# Side-chain changes in a nanobody against sporulation initiation phosphotransferase F

The site on sporulation initiation phosphotransferase F, from the Rhizobium/Agrobacterium group, poses a problem of mixed chemistry. A helix exposes nonpolar side chains close to acidic ones, so a binder must cover an oily surface without stripping water from charges it cannot pair. All structures and binding changes described here are computational predictions, not laboratory observations.

Target sequence: MHEAGLTVLVVEDEPIIRFTLTDVLEEAGYTVLEASNVLEAVAIIGKVHTISAVVTDIDMPGGLSGIDLVHMLDTCQQHISVIVTSGGHAPDTLHLPADARFFSKPYHFDDIFFALRAGFAAKAKSASRKRLSRSGG

Starting nanobody (VHH, 117 residues): QVQLQESGGGLVQPGGSLRLSCAASGSSISIYVMGWYRQAPGKQRELVAAIVDTGRAGYADSVKGRFTISRDNAKNTVYLQMNSLKPEDTAVYYCTAFDLSRQLSYWGQGTQVTVSS

In silico complex, binder last:
């Protein structure tokens, strides 16, 4: 039972990719929420306060891009671990926050799992250090 | 490269049933996530059902309980059993094979399903 309390938001406009990621993450024991665009993702993040990670495609069409979502999370929701996927970009050209993890398509699902676990550990560690720094100093 | 050929579409009365078939050639379907999309005139295409290589399936809310996707890897064929059909199910139905490692979808030419009295 593993990671039953952890919630991952998948943001992906291509339905079969979104279904596949959701299926694989649920099999791994995560609770999964889905969004097909940035506006849906933002609405879900505003309502569901237990989201621990976001896996987002940045190649989504629309008025807001996945990059906009990543930067909003870095600014306003720093406890959320962010994993970024892209079929068309090199990571250096995207100006991602330092703690965002990036995978070019195609990627292996095991890489996503390891990145999620590493991100949860890093965010827990960072939150503890941030509280200690604030109170000590 | 996988090639997909749909069959089984046609005209059916509301409440009726159809079974769509998608025969694959050129590659085994065992390596793909298989799916059915549909597109009505003037609408965006939508995923209706998908089935992963282990047999786990997912459905759009609009078809849950009425449609069943299945795969037969030995026959290299995917099926969509469509029960309790409604006029809003009228669309061209496309079989798709999604190659996750290449991030590519392969598509059939589509088969028309028309639900009308």

Numbering is sequential along each chain and follows no antibody scheme. Each step mutates the incumbent, the best design so far.

Initially, binder residues V33, Y37, A50 and F98 surround target I16. The binder's framework Y37 also hydrogen-bonds to target E14 and the I16 backbone, while its CDR2 reaches toward target F19, D23 and E27.

## The nonpolar face of the helix

Step 1 combines G35R, G58L and L100P. In the incumbent, binder G35 (CDR1) grazes target I16, G58 (CDR2) grazes target F19, and L100 (CDR3) rests against target F109. In this binder, the combination is predicted to reduce binding, and the starting design stays. No reliable pose emerges. Crowding at the former glycines or a proline constraint on CDR3 could be responsible.

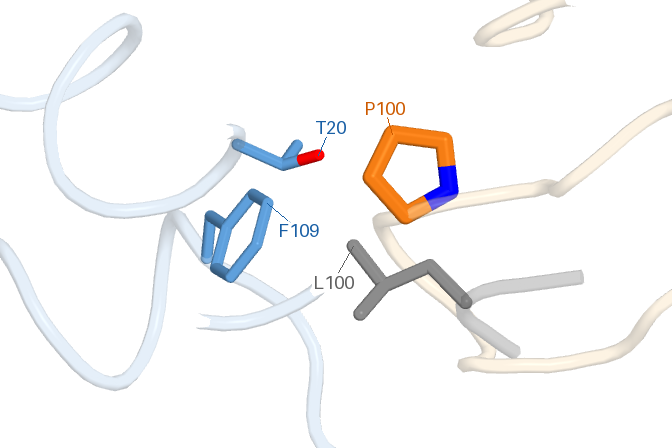
L100P beside target T20 and F109, with the old side chain in gray, the new one in orange and target residues in blue. The close-ups each come from a single predicted structure, whose polar contacts are dashed; the discussion ignores those that don't recur across predictions.

Step 2 makes F98Y in CDR3, where the phenylalanine contacts target I16 and I17. By the calculation, F98Y appears to boost binding, and the variant becomes the incumbent. Y98 keeps those contacts and adds target T20. Binder L100 also reaches T20, and binder Q103 meets target Y107. The hydroxyl probably suits the polar edge of the patch while the ring still covers the isoleucines.

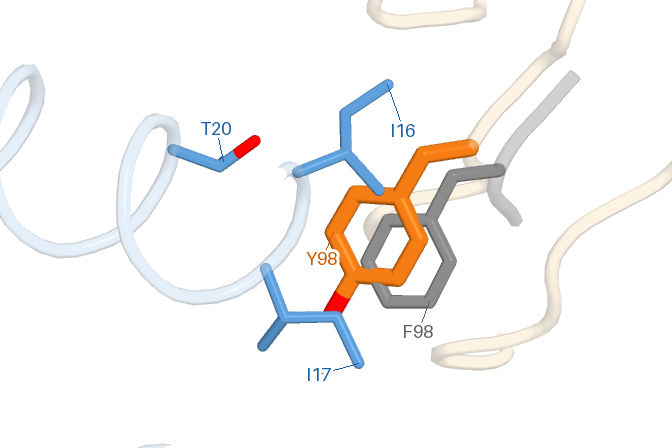
F98Y with target I16, I17 and T20.

Step 3 combines V33M, A50G and R56G. Binder V33 (CDR1) touches target I16, F19 and T20. In CDR2, A50 touches target F19 and R56 forms salt bridges with target D23 and E27. For this variant, the predicted strength of binding shrinks sharply, and the mutations are dropped. The binder cannot be placed with confidence. Lost charge pairing, lost packing and a longer residue 33 are all plausible causes.

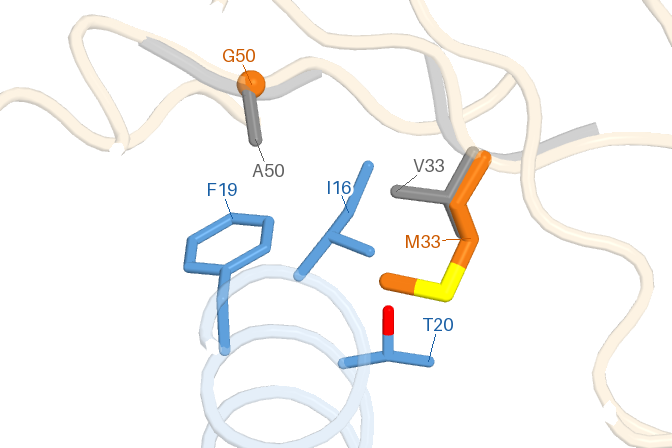
V33M and A50G, laid onto the earlier design's pose, with target I16, F19 and T20.

Step 4 makes V33F alone, replacing the valine that lies against target I16, F19 and T20. Computed against the incumbent, the outcome is strongly negative for binding, so V33 remains. The model finds no dependable pose. A phenyl ring is probably too large for a position so close to the helix.

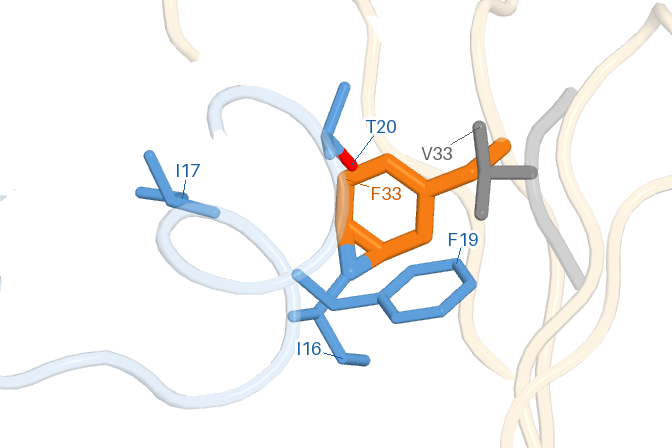
V33F with target I16, I17, F19 and T20.

## The adjoining loop and the acidic edge

Step 5 makes Q103Y in CDR3. The glutamine contacts target loop residues P106 and Y107 and hydrogen-bonds to the Y107 backbone. In our computational screen, Q103Y is predicted to weaken binding greatly, and it is discarded. The variant's placement is uncertain, but a rigid tyrosine seems unlikely to reproduce the backbone bond of a slender, flexible amide side chain.

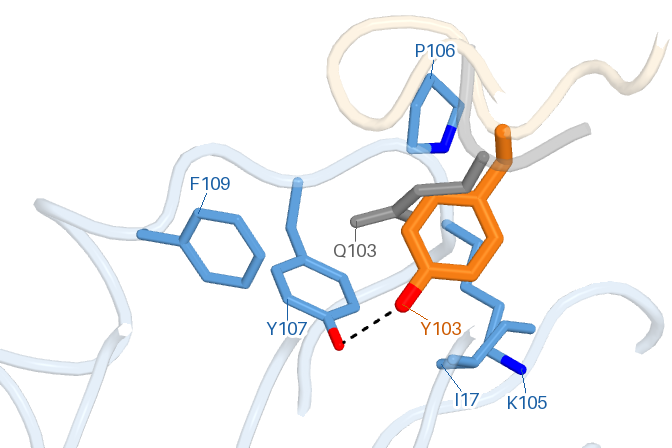
Q103Y with target I17, K105, P106, Y107 and F109.

Step 6 pairs R56Q with Y98M. Binder R56 bridges to target D23 and E27, and binder Y98 covers target I16, I17 and T20. Adding these mutations is expected to make binding much weaker, so the incumbent stands. No trustworthy complex results. Glutamine removes a charge and methionine removes a ring, and either loss could matter.

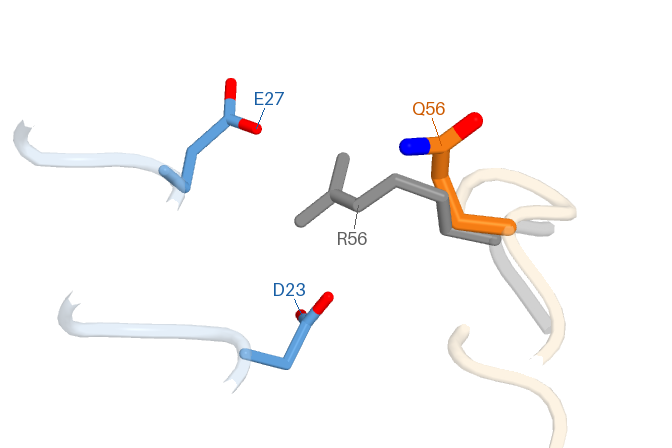
R56Q, laid onto the earlier design's pose, with target D23 and E27.

Step 7 makes R56K and Y98Q, again replacing the binder's partners for the target acids and isoleucines. In this binder, the pair greatly reduces modelled binding and is not kept. The pose is unresolved. Since lysine retains the positive charge, suspicion falls on the polar glutamine facing a nonpolar patch, although this step does not separate the mutations.

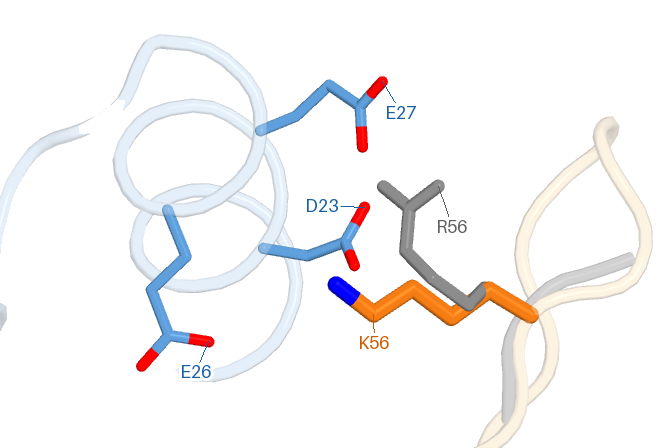
R56K, laid onto the earlier design's pose, with target D23, E26 and E27.

Step 8 makes R102F and Q103M in CDR3. Binder R102 only brushes target P106, while Q103 holds the target loop at P106 and Y107. By the calculation, the pair appears to compromise binding severely, and both are dropped. No clear binding mode remains. Methionine, like tyrosine earlier, lacks the amide that may secure the Y107 backbone, but R102F could also contribute.

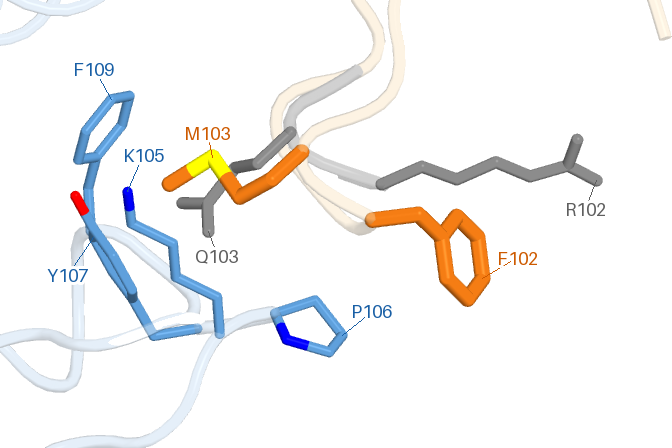
Q103M and R102F with target K105, P106, Y107 and F109.

Step 9 makes R56Y alone, replacing the arginine paired with target D23 and E27. For this variant, the predicted strength of binding shrinks, and R56 stays. The binder shifts, with Y56 contacting target V24, D110 and F113 and hydrogen-bonding to D110. Binder V33, L47 and A50 find new helix contacts, but binder Y37 loses its hydrogen bonds and its contact with target P15. The gains apparently do not repay these losses and the missing salt bridges.

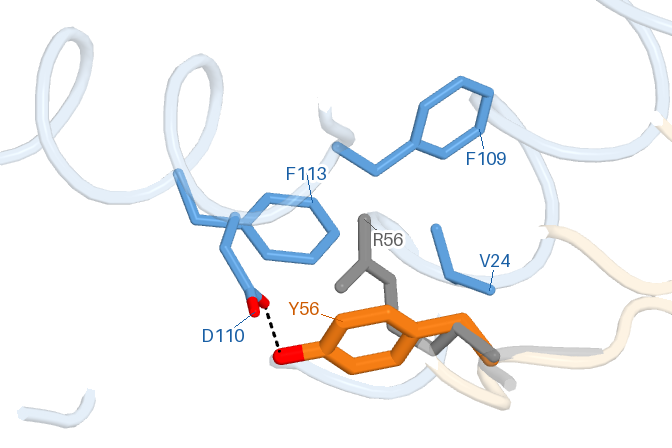
R56Y, with the old binder laid onto the new pose, beside target V24, F109, D110 and F113.

## CDR2 and CDR3 along the helix

Step 10 makes Y98W, where the tyrosine covers target I16, I17 and T20. Computed against the incumbent, the outcome is negative for binding, and Y98 is retained. W98 keeps the isoleucines but trades target T20 for E14. Binder A50 gains target I16, while binder V52 loses target D23 and binder Q103 loses its packing against the target loop. The larger ring may push neighbouring residues out of position.

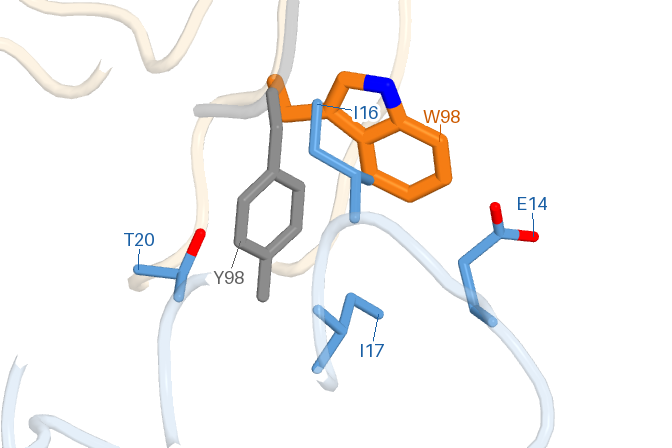
Y98W with target E14, I16, I17 and T20.

Step 11 combines R56K, G58A and S101Y. Binder R56 pairs with target D23 and E27, G58 skims target F19, and S101 (CDR3) skims target P106. In our computational screen, the set is predicted to strengthen binding, and all three join Y98 in the incumbent. K56 bridges to target D23 and E26, A58 sets its methyl against target F19, and Y101 only grazes the target loop. Binder A50 gains target I16, and binder Y37 loses target P15. Fuller packing with the charge preserved is a likely explanation, though no single mutation can be credited.

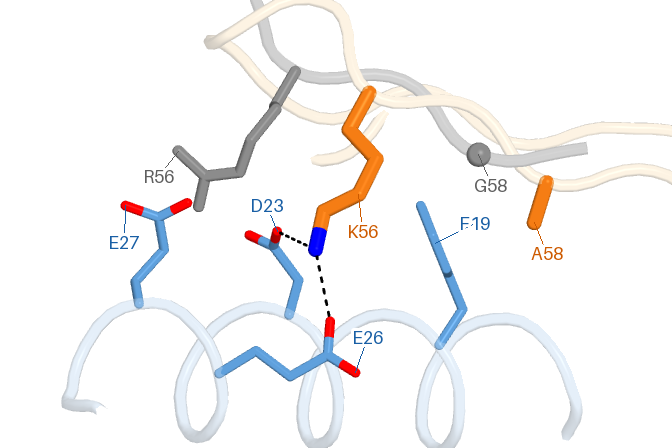
R56K and G58A with target F19, D23, E26 and E27.

Step 12 makes K56S, replacing the lysine paired with target D23 and E26. Adding K56S is expected to make binding much weaker, so K56 stays. The pose moves, leaving S56 in faint contact with target D110. Binder V33 exchanges target F19 and T20 for I17, and binder Y37 loses its bond to target E14. Together with R56Y, this suggests that a positive charge at 56 holds the binder in register along the helix.

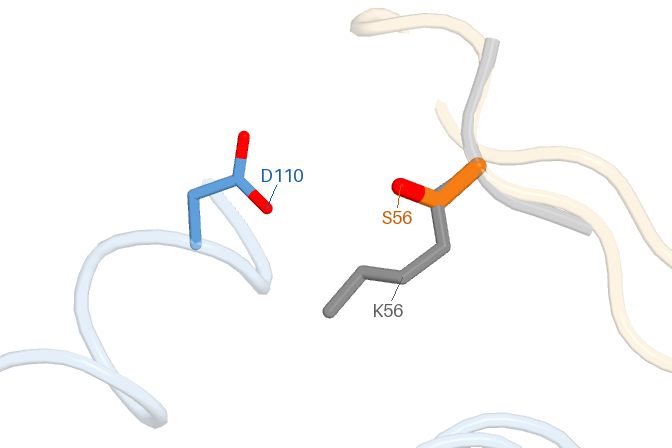
K56S, with the old binder laid onto the new pose, beside target D110.

Step 13 makes Y98F, removing the hydroxyl from the ring that covers target I16, I17 and T20. In this binder, the reversion is predicted to reduce binding sharply and is rejected. No secure pose is found. The direction agrees with step 2 and supports a role for the hydroxyl, but the contacts do not explain the size of the loss.

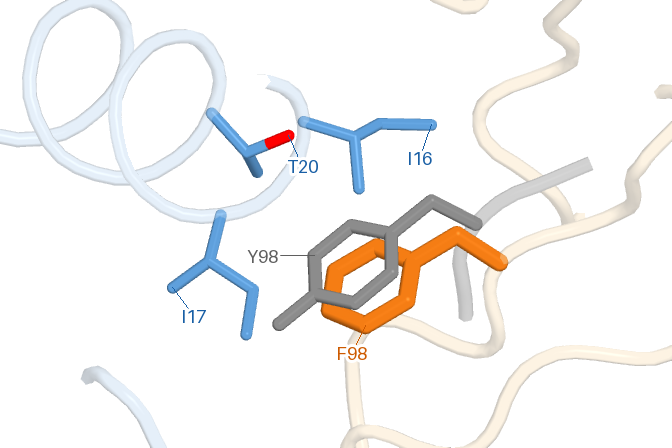
Y98F with target I16, I17 and T20.

## CDR1, CDR3 and the surface around target T20 and F109

Step 14 combines G35R, L100Y and Y101F. Binder G35 lies at the fringe of target I16, L100 contacts target T20 and F109, and Y101 brushes target P106 and Y107. By the calculation, the set appears to compromise binding severely, and the incumbent holds. The complex is poorly defined, as in step 1. Both variants carry G35R, which may crowd the interface, but both also replace L100, so the cause remains open.

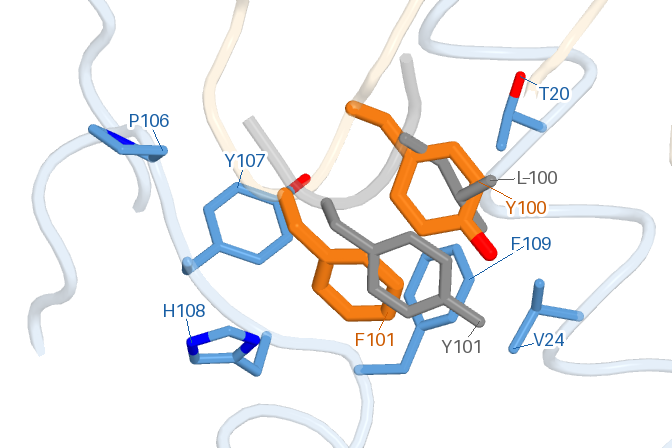
L100Y and Y101F with target T20, V24, P106, Y107, H108 and F109.

Step 15 combines M34F, Y98F and L100G. Binder M34 (CDR1) scarcely reaches target I16, Y98 covers target I16, I17 and T20, and L100 spans target T20 and F109. For this variant, the computed strength of binding shrinks, and nothing is carried forward. F34 stays marginal and F98 keeps the ring contacts, but G100 merely grazes target Y107 and F109. Binder Y37 and Q103 lose their bonds to the target backbone, perhaps reflecting a looser fit. The contacts do not explain why the loss is milder than with Y98F alone.

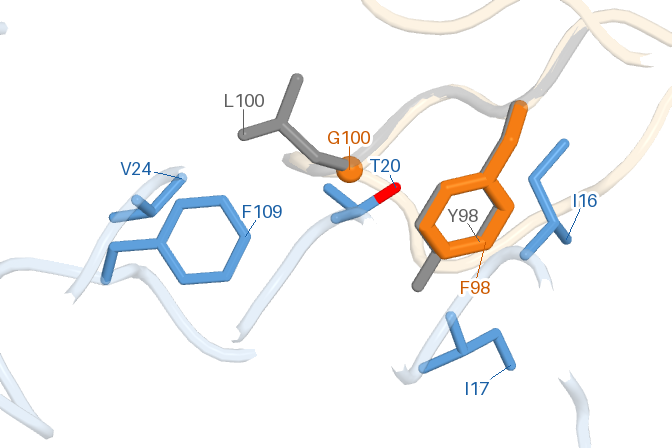
Y98F and L100G with target I16, I17, T20, V24 and F109.

Step 16 pairs Y98W with L100Y, at binder positions that together cover target I16, I17, T20 and F109. Computed against the incumbent, the outcome is strongly negative for binding, and the pair is discarded. W98 keeps the helix contacts and adds target F109, while Y100 keeps F109 but loses T20. Despite some gains elsewhere, binder V33 loses target F19 and binder L47 loses target I16. The enlarged side chains may compete for space and disturb the seating on the helix.

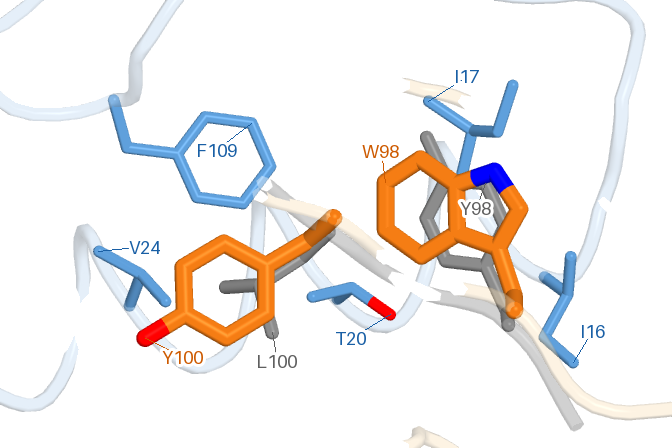
Y98W and L100Y with target I16, I17, T20, V24 and F109.

Step 17 pairs V33T with A57I. Binder V33 contacts target I16, F19 and T20, and A57 (CDR2) lightly touches target F19. In our computational screen, the pair is predicted to strengthen binding, and both are kept. T33 retains target I16 and hydrogen-bonds to target T20, while I57 remains peripheral. Binder K56 gains target F19, although binder A50 loses target I16 and binder D53 approaches the like-charged target D23. Threonine offers a hydroxyl at about valine's size, which plausibly explains the gain, but its effect is not isolated from A57I.

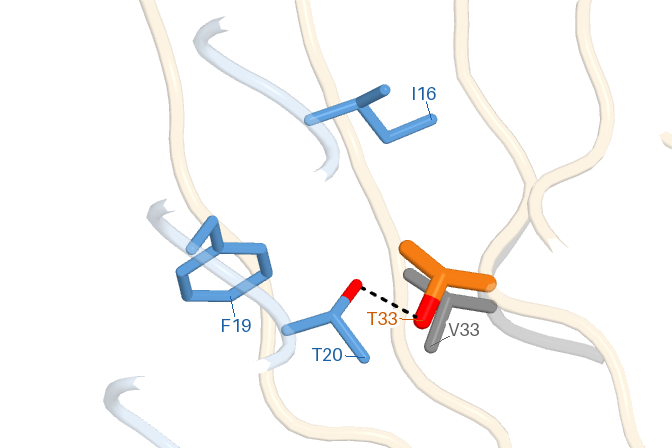
V33T with target I16, F19 and T20.

## The whole interface

The step 17 design is the best overall, with a confidently modelled interface and far better predicted binding than the start. It carries V33T, R56K, A57I, G58A, F98Y and S101Y.

Final sequence: QVQLQESGGGLVQPGGSLRLSCAASGSSISIYTMGWYRQAPGKQRELVAAIVDTGKIAYADSVKGRFTISRDNAKNTVYLQMNSLKPEDTAVYYCTAYDLYRQLSYWGQGTQVTVSS

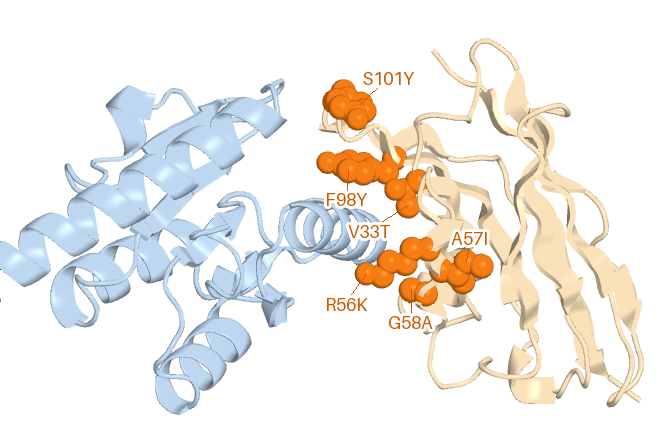
The final complex, with the target in pale blue, the binder in pale orange and side chains that differ from the start as orange spheres.

The predictions favor a closely fitted nonpolar surface with polar partners at its edges. The clearest preferences are tyrosine at binder position 98, over target I16, I17 and T20, and a positive side chain at 56, facing target D23 and a nearby glutamate. They also favor a compact residue at 33, where threonine can bond to target T20, and glutamine at 103 against the target Y107 backbone. Leucine at 100 against target F109 and alanine at 58 against target F19 have support only from combined mutations. Binder Y37, L47 and V52 complete the modelled contact with the helix, though none is varied.

The predictions disfavor an uncharged residue at 56, an aromatic ring at 33 or 103, and phenylalanine or tryptophan in place of Y98. At these positions, they reward matching size, charge and hydrogen bonding over added bulk.